Researcher: The target is a cyclic nucleotide-binding domain-containing protein from an unclassified Pedobacter, possibly just one domain of it.

Target sequence: MISNSVFTLLLERLASFYPLSAGLVNALRPFLKEHDGLKGEILLQKGKKGDQVWFICEGHAREIGVDLENGNEMTSWFWFKEDFIFAYPGFFSQQPAESAVELIEECRLIEMDYEDFILLRDTFPEVWPLVESIRHYYDHLRLTHLKDLQSLSAKVKYLKFYHEHKSLFNIARHKDIANFLGIKDDGFNRYNS

Starting minibinder: MTEEELEDKLGEIKFLYDVLKEELEKNGKDSSIESVFEKLKKDFDFENMEEILEEFKKELEEE

Structure prediction before any mutation:
Amino acid sequence: MISNSVFTLLLERLASFYPLSAGLVNALRPFLKEHDGLKGEILLQKGKKGDQVWFICEGHAREIGVDLENGNEMTSWFWFKEDFIFAYPGFFSQQPAESAVELIEECRLIEMDYEDFILLRDTFPEVWPLVESIRHYYDHLRLTHLKDLQSLSAKVKYLKFYHEHKSLFNIARHKDIANFLGIKDDGFNRYNS
Amino acid sequence: MTEEELEDKLGEIKFLYDVLKEELEKNGKDSSIESVFEKLKKDFDFENMEEILEEFKKELEEE
């Protein structure tokens, strides 16, 4: 059974998206498992079925995609404390993951299997609007990021992201931050080549 | 800090140094190395900042 502290953190975050019934709260806890992860652990490999979802109680993770011009790995996303990690896309459709997920520091996670999620969804009607609110939140973040990549200078993107997520800059490699921000200036890479 | 981590951070510091120096120059402010370094330390809370800036200063002094 997961600890009270991590369960309370999860419930507060879920409730911020949609009201939770007492029935759902009571049914949820047995489906949840704690997962202590290490820096460099791969939670999800590209091409594998993304049949789990995670919640970050502590730590950071990144999405690893492929730069289509050169075939190199590139960081395409970051997750922070109190984020939900799921194959984006792939979890809800149960299709192979299009990206990998890596822990970039020691993490404390809650995890749930897709089949347990489906049981909850089929049992508690509020799971639908709860999940829709969560997906809408991440769709909005992803669309905002796309707009930033298309319209902001490297300086503005960097400073904006720094002001939003200062602690990440002492955890993630700056080359991965540059990947995420679409900063291809060799100035970043001169010291890393 | 490892050499790989330091090299990674030197790339970031170079980017920020150039950004801040240009901004100070455009605003008619002191853009000496010391002034840009003070602004870096004020605006950014990076671990090992003194070590990173010391190494970056050596790179700047190379002609």
């Amino acid at each position: 059974m997961i600890s009270n502290s991590v369960f309370t953190l999860l419930l507060e975050r879920l409730a911020s998206f949609y009201p939770l019934s007492a029935g759902l709260v009571n049914a949820l806890r047995p489906f949840l498992k704690e997962h202590d992860g290490l820096k460099g652990e791969i939670l999800l490999q590209k091409g594998k079925k993304g049949d789990q979802v995670w919640f970050i109680c502590e730590g950071h993770a990144r999405e690893i995609g492929v730069d289509l011009e050169n075939g190199n790995e590139m960081t395409s996303w970051f997750w922070f404390k109190e984020d939900f990690i799921f194959a984006y896309p792939g979890f809800f459709s149960q299709q192979p993951a299009e990206s990998a997920v890596e822990l970039i520091e020691e993490c404390r996670l809650i995890e749930m299997d897709y089949e347990d999620f489906i049981l909850l969804r089929d049992t508690f009607p509020e799971v639908w609007p709860l999940v829709e609110s969560i997906r809408h939140y991440y769709d909005h973040l992803r669309l905002t990021h796309l707009k930033d990549l298309q319209s902001l200078s490297a300086k503005v993107k960097y400073l904006k992201f720094y002001h939003e997520h200062k602690s990440l800059f002492n955890i993630a490699r700056h080359k991965d931050i540059a990947n995420f921000l679409g900063i291809k200036d060799d100035g970043f890479n001169r010291y890393n080549s | 800090m490892t050499e790989e981590e330091l090299e990674d951070k030197l790339g970031e510091i170079k980017f920020l140094y150039d950004v801040l120096k240009e901004e100070l120059e455009k605003n008619g402010k002191d853009s000496s190395i010391e002034s840009v370094f003070e602004k870096l330390k004020k605006d950014f809370d990076f671990e090992n900042m003194e070590e990173i800036l010391e190494e970056f200063k050596k790179e700047l002094e190379e002609e």

Modeller: All structures and binding outcomes here are computed predictions, and none has been measured.

Researcher: What does F56M do in the binder's third helix?

Modeller: The variant is predicted to bind much more weakly. Phe56 only grazes target Tyr191, yet with methionine there is no reliable placement on the target. So small a contact hardly explains that; the ring may support the binder's own fold.

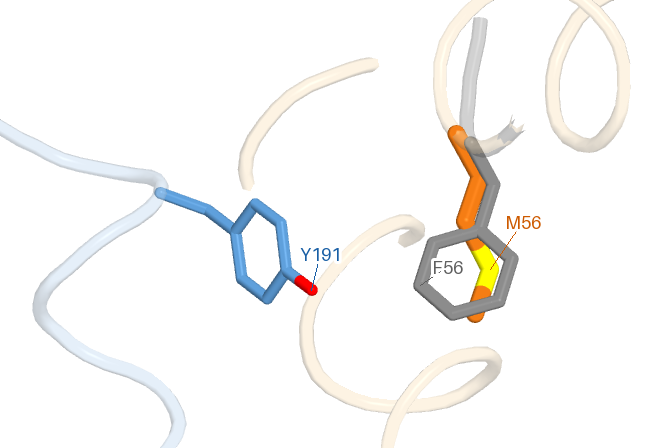
F56M is shown near target Tyr191, with the old side chain gray, the new one orange and target residues blue. The close-ups each come from a single predicted structure, whose polar contacts are dashed; a bond that most other predictions lack is treated as absent in the text.

Researcher: And E7I with K9R, in the first helix?

Modeller: Predicted binding is greatly reduced. In the starting design, Glu7 rests against target Tyr191 and Lys9 hydrogen bonds to the backbone of target Phe169. The variant has no dependable bound arrangement, and either edit could be responsible.

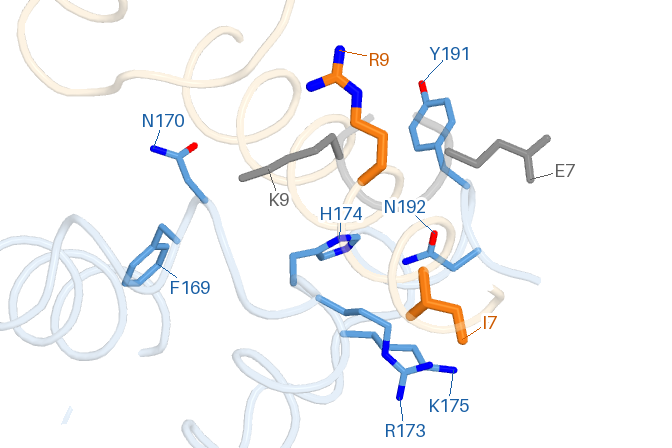
E7I and K9R are laid onto the earlier pose, near target Phe169, His174 and Tyr191.

Researcher: What about F46Y, in the loop after the second helix?

Modeller: It is predicted to bind far more weakly. Phe46 lies against target Tyr162, whereas the tyrosine variant cannot be placed with confidence. Perhaps the added hydroxyl lacks room or a polar partner.

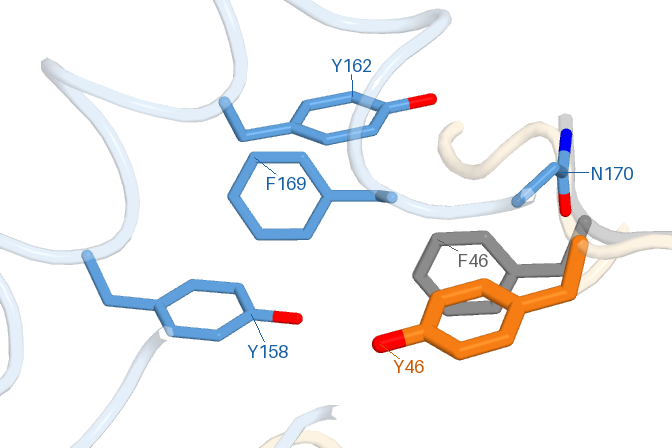
F46Y is laid onto the earlier pose, near target Tyr158, Tyr162, Phe169 and Asn170.

Researcher: How does D8E fare in the first helix?

Modeller: Predicted binding falls sharply. Asp8 sits against target Arg173 and His174 and hydrogen bonds to the backbone of His174 and Lys175. Glutamate keeps the charge, but yields no convincing complex. Its extra carbon probably carries the carboxylate past those backbone groups.

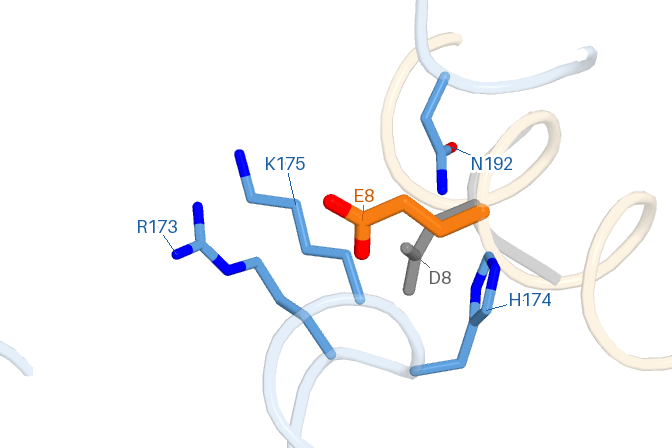
D8E is laid onto the earlier pose, beside target Arg173, His174 and Lys175.

Researcher: What happens with E12M, one turn further along?

Modeller: This variant is predicted to bind much more tightly and becomes the current lead. Glu12 touches target Tyr158 and His174, with a hydrogen bond to Tyr158; Met12 keeps only the His174 contact. Elsewhere, binder Lys14 gains contact with target Gly187, binder Phe15 reaches target Asp185, and binder Glu59 hydrogen bonds to target Tyr191. A flexible, uncharged chain may suit this aromatic neighbourhood better than a carboxylate, which is costly to shield from water.

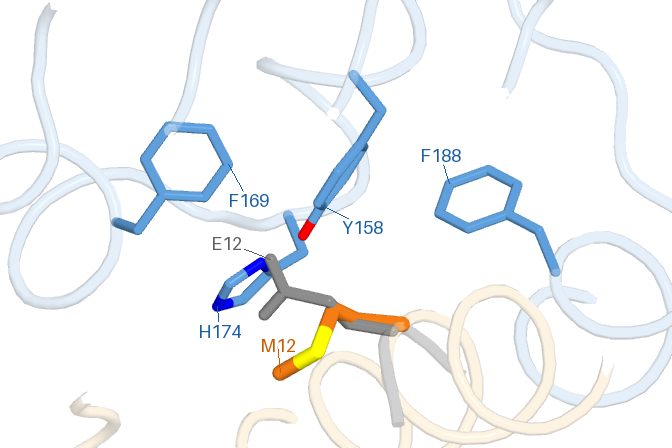
E12M is shown among target Tyr158, Phe169, His174 and Phe188.

Researcher: With Met12 in place, what does G11M do next door?

Modeller: Predicted binding is essentially unchanged, so Gly11 stays. Glycine skims target Gly187, Phe188 and Tyr191, and methionine merely skims Asp185 and Phe188. Binder Leu10 and Lys14 lose their contacts with target Tyr191 and Gly187, but Lys14 also escapes the like charge of target Arg190. These effects may cancel.

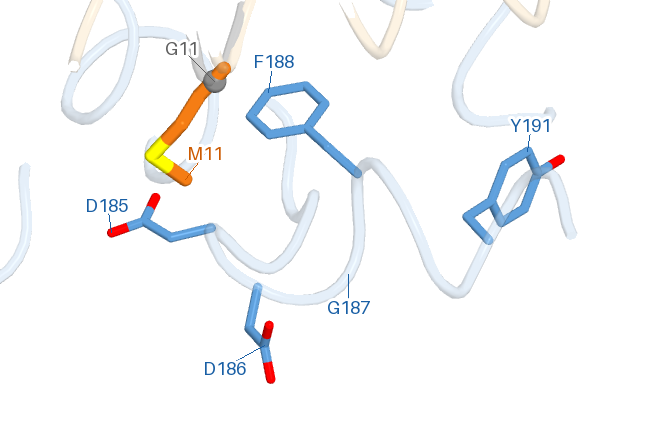
G11M is shown near target Asp185, Gly187, Phe188 and Tyr191.

Researcher: And F46L in the loop?

Modeller: It is predicted to bind more weakly than the current lead. Phe46 now spans target Tyr162 and Phe169, while leucine reaches only Phe169. Binder Leu10, Lys14 and Phe15 also shed contacts. Taken with the tyrosine variant, this suggests the site prefers a plain aromatic ring.

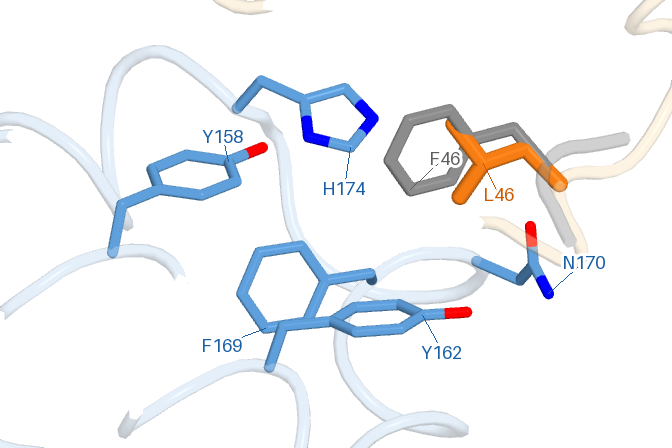
F46L is shown near target Tyr162, Phe169 and Asn170.

Researcher: What comes of E4L and D8L together in the first helix?

Modeller: Predicted binding is strongly reduced, with no trustworthy pose. Glu4 has no lasting target contact, whereas Asp8 makes backbone hydrogen bonds that a leucine side chain cannot. That makes D8L the likelier cause, though the pair doesn't isolate it.

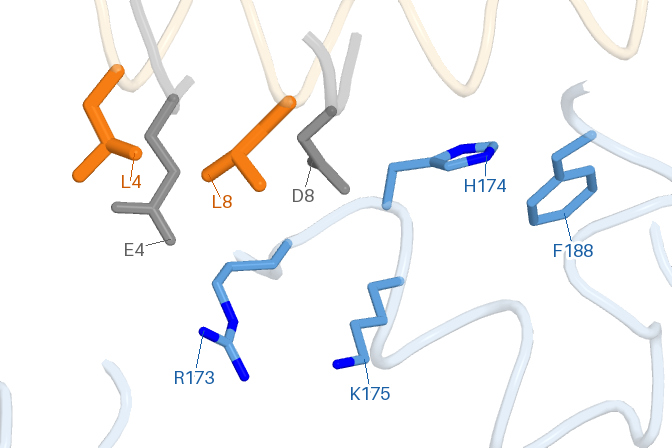
D8L and E4L are shown with target Arg173, His174 and Lys175.

Researcher: How about D45P in the loop?

Modeller: The variant is predicted to bind much more weakly. The backbone of Asp45 hydrogen bonds to target Tyr162 and Asn170, while proline only brushes Tyr162. Binder Asp43 picks up a backbone bond to Tyr162, but binder Leu10 and Phe15 lose contacts. Proline has no amide hydrogen and restricts the backbone, either of which could spoil this loop's fit.

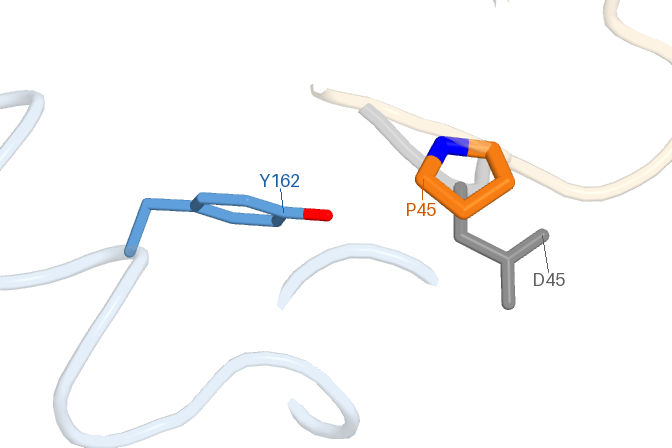
D45P is shown beside target Tyr162.

Researcher: What does M12F do in the first helix?

Modeller: Predicted binding drops steeply. Phenylalanine actually touches more than methionine, adding target Tyr158 and Phe169 to His174. However, binder Leu10 loses target Tyr191 and binder Phe15 loses target Asp185. The rigid ring may keep the rest of the helix from settling, so being hydrophobic seems insufficient here.

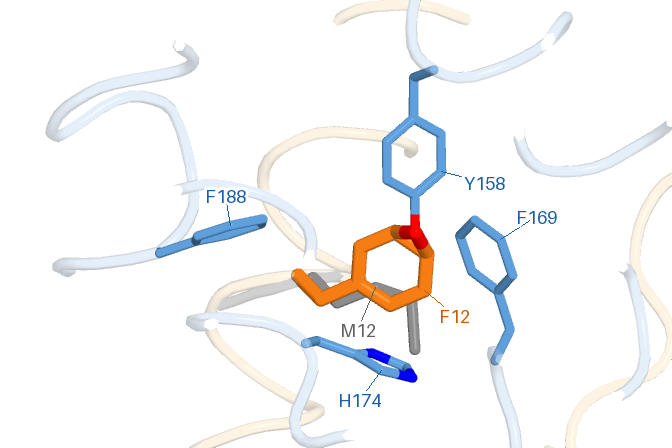
M12F is shown among target Tyr158, Phe169, His174 and Phe188.

Researcher: And F44L, in the loop?

Modeller: It is predicted to bind more tightly and becomes the current lead. Phe44 lies on target Leu159 and Tyr162; the binder shifts, and Leu44 meets Phe169 instead. Binder Met12, Lys14 and Phe15 gain contacts with target Phe169, Phe188 and His174, respectively. Binder Leu10 leaves target Tyr191, and Lys14 moves away from target Gly187 and the positive Arg190. The smaller side chain may let the whole helix seat better.

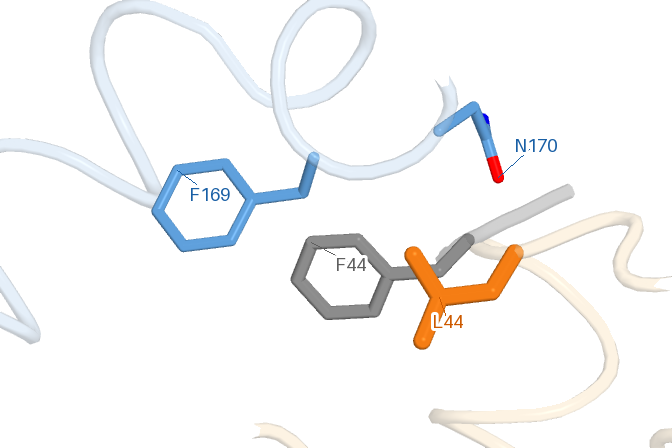
F44L is shown near target Phe169 and Asn170, with the old binder laid onto the new pose.

Researcher: Carrying Met12 and Leu44, what happens with E22K further down the first helix?

Modeller: Predicted binding is reduced. Glu22 makes only light contact with target Lys155, but their charges are complementary. Lys22 puts two positive groups close together, and repulsion is the likely cost.

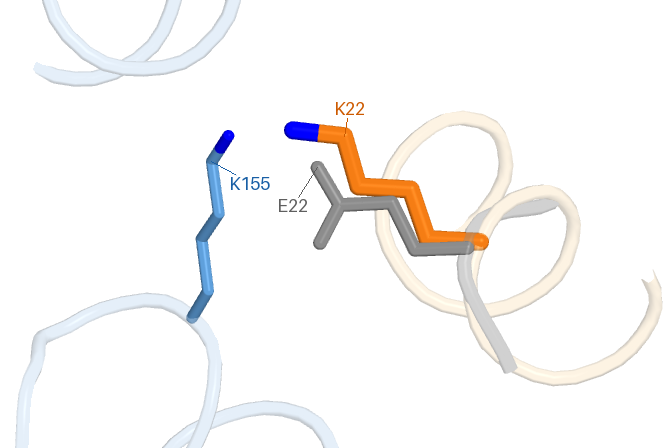
E22K is shown beside target Lys155.

Researcher: What about D8T?

Modeller: That variant is predicted to bind far more weakly. Threonine just grazes target His174, without aspartate's backbone hydrogen bonds or its Arg173 contact. Binder Phe15 loses target Ala154 and His174, and binder Lys14 loses target Phe188, although binder Asp45 gains a hydrogen bond to target Asn170. A small polar group apparently cannot replace this carboxylate.

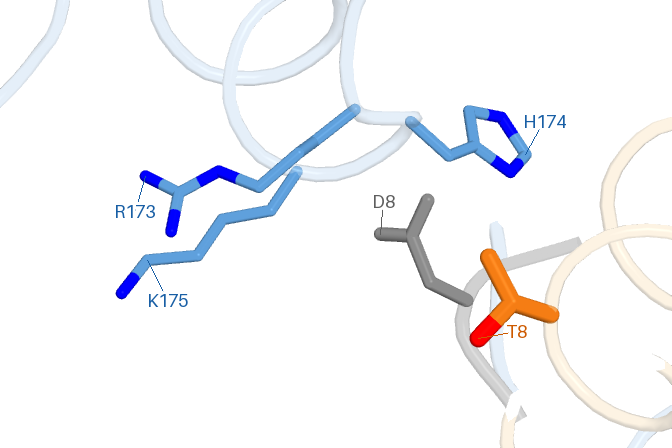
D8T is shown beside target Arg173, His174 and Lys175.

Researcher: How do F15W in the first helix and D45N in the loop fare together?

Modeller: Predicted binding is improved, and both edits enter the current lead. Like phenylalanine, Trp15 contacts target Ala154, Lys155, Tyr158, His174 and Ile183, though it gives up Phe188. Asn45 keeps the backbone hydrogen bond to target Asn170 and now also rests against it, while binder Val19 gains target Tyr158. The larger ring may fill its pocket better, or the neutral amide may sit more comfortably by Asn170; neither edit can be credited alone.

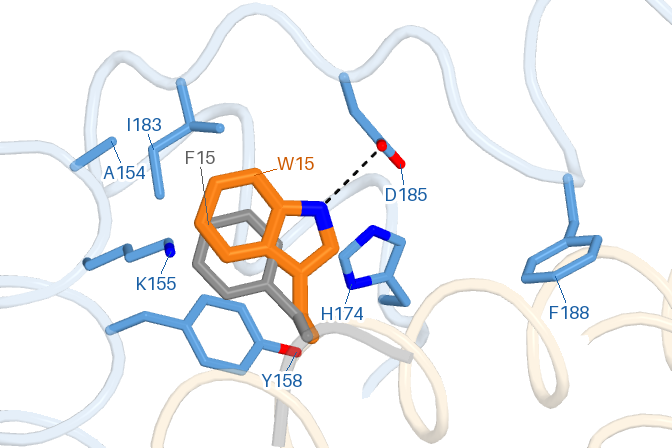
F15W is shown among target Ala154, Lys155, Tyr158, His174, Ile183 and Phe188.

Researcher: What does the neighbouring edit L16I do?

Modeller: Predicted binding stays about the same, and Leu16 is retained. Leucine touches target Tyr158, Tyr162 and Phe169, while isoleucine keeps the latter two. This aromatic patch seems to accept either branched hydrophobic shape.

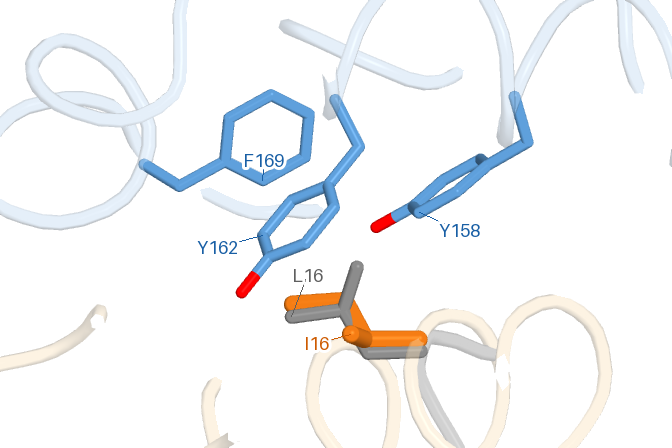
L16I is shown against target Tyr158, Tyr162 and Phe169.

Researcher: And D8I with E22Q?

Modeller: The pair is predicted to bind much more weakly, and the binder shifts position. Ile8 loses the backbone hydrogen bonds and hardly reaches target His174. Glu22 forms a salt bridge with target Lys155 in the current lead, which neutral Gln22 gives up for a faint contact. Both losses agree with earlier variants at these positions, but their shares are unknown.

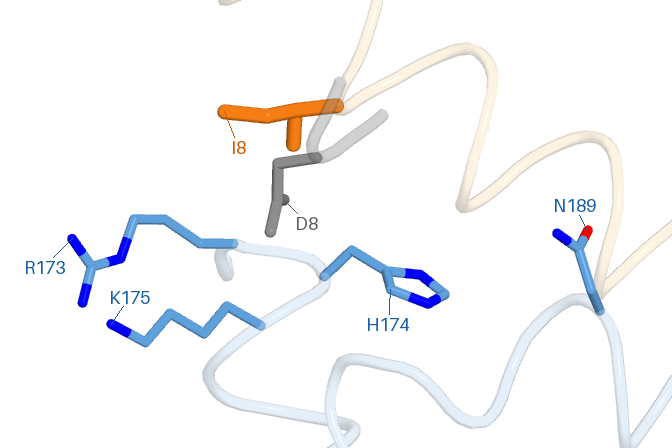
D8I is shown near target Arg173, His174 and Lys175.

Researcher: What about K14Y with L20W, both in the first helix?

Modeller: Predicted binding is reduced. Tyr14 lies against target Phe188, which lysine only brushes, and Trp20 contacts target Tyr162 as leucine does. But binder Val19 loses target Lys155 and Tyr158, and binder Glu23 loses target Leu159. The added bulk may lift that end of the helix, though either edit could be the cause.

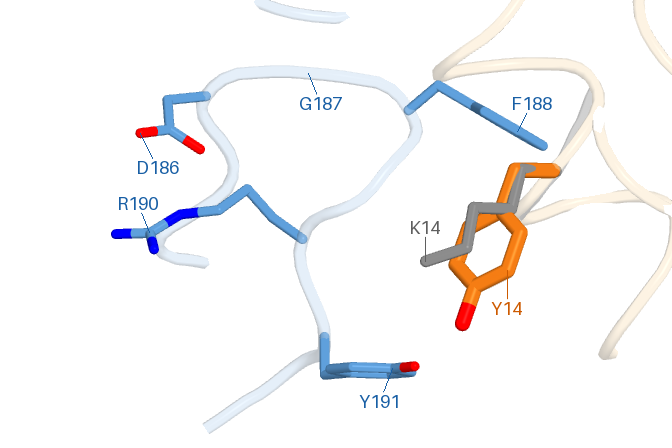
K14Y is shown near target Gly187, Phe188, Arg190 and Tyr191.

Researcher: Which design is best overall?

Modeller: The one carrying E12M, F15W, F44L and D45N. It has a confidently modelled interface and is predicted to bind much more tightly than the starting design.

Final sequence: MTEEELEDKLGMIKWLYDVLKEELEKNGKDSSIESVFEKLKKDLNFENMEEILEEFKKELEEE

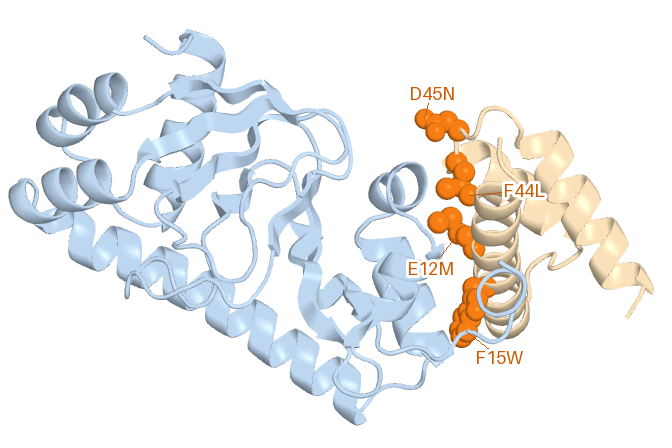
The final complex is shown with the target pale blue, the binder pale orange and side chains that differ from the start as orange spheres.

Researcher: So what does this target want from a binder?

Modeller: The predictions favor a helix with polar anchors on either side of a hydrophobic face. At one end, binder Asp8 bonds to the backbone of target His174 and Lys175, and every variant replacing it has much weaker predicted binding. At the other, binder Glu22 pairs with target Lys155, and binder Glu23 hydrogen bonds to target His163.

Between them, the predictions favor flexible methionine at binder position 12, against target Phe169 and His174, and a large aromatic at 15, between target Ala154, Tyr158 and Ile183. Leucine or isoleucine suits position 16, with Val19 and Leu20 extending the face over target Leu159 and Tyr162.

Around the binder's loop, Asp43 forms a salt bridge with target Lys166. The favored residues after it are leucine at 44 against target Phe169, a residue at 45 whose backbone can bond to target Asn170, and phenylalanine at 46.

The predictions argue against glutamate or phenylalanine at 12, a positive charge at 22, proline at 45, tyrosine or leucine at 46, methionine at 56, and enlarging 14 and 20 together. They favor side chains that fit while leaving their neighbours' contacts intact.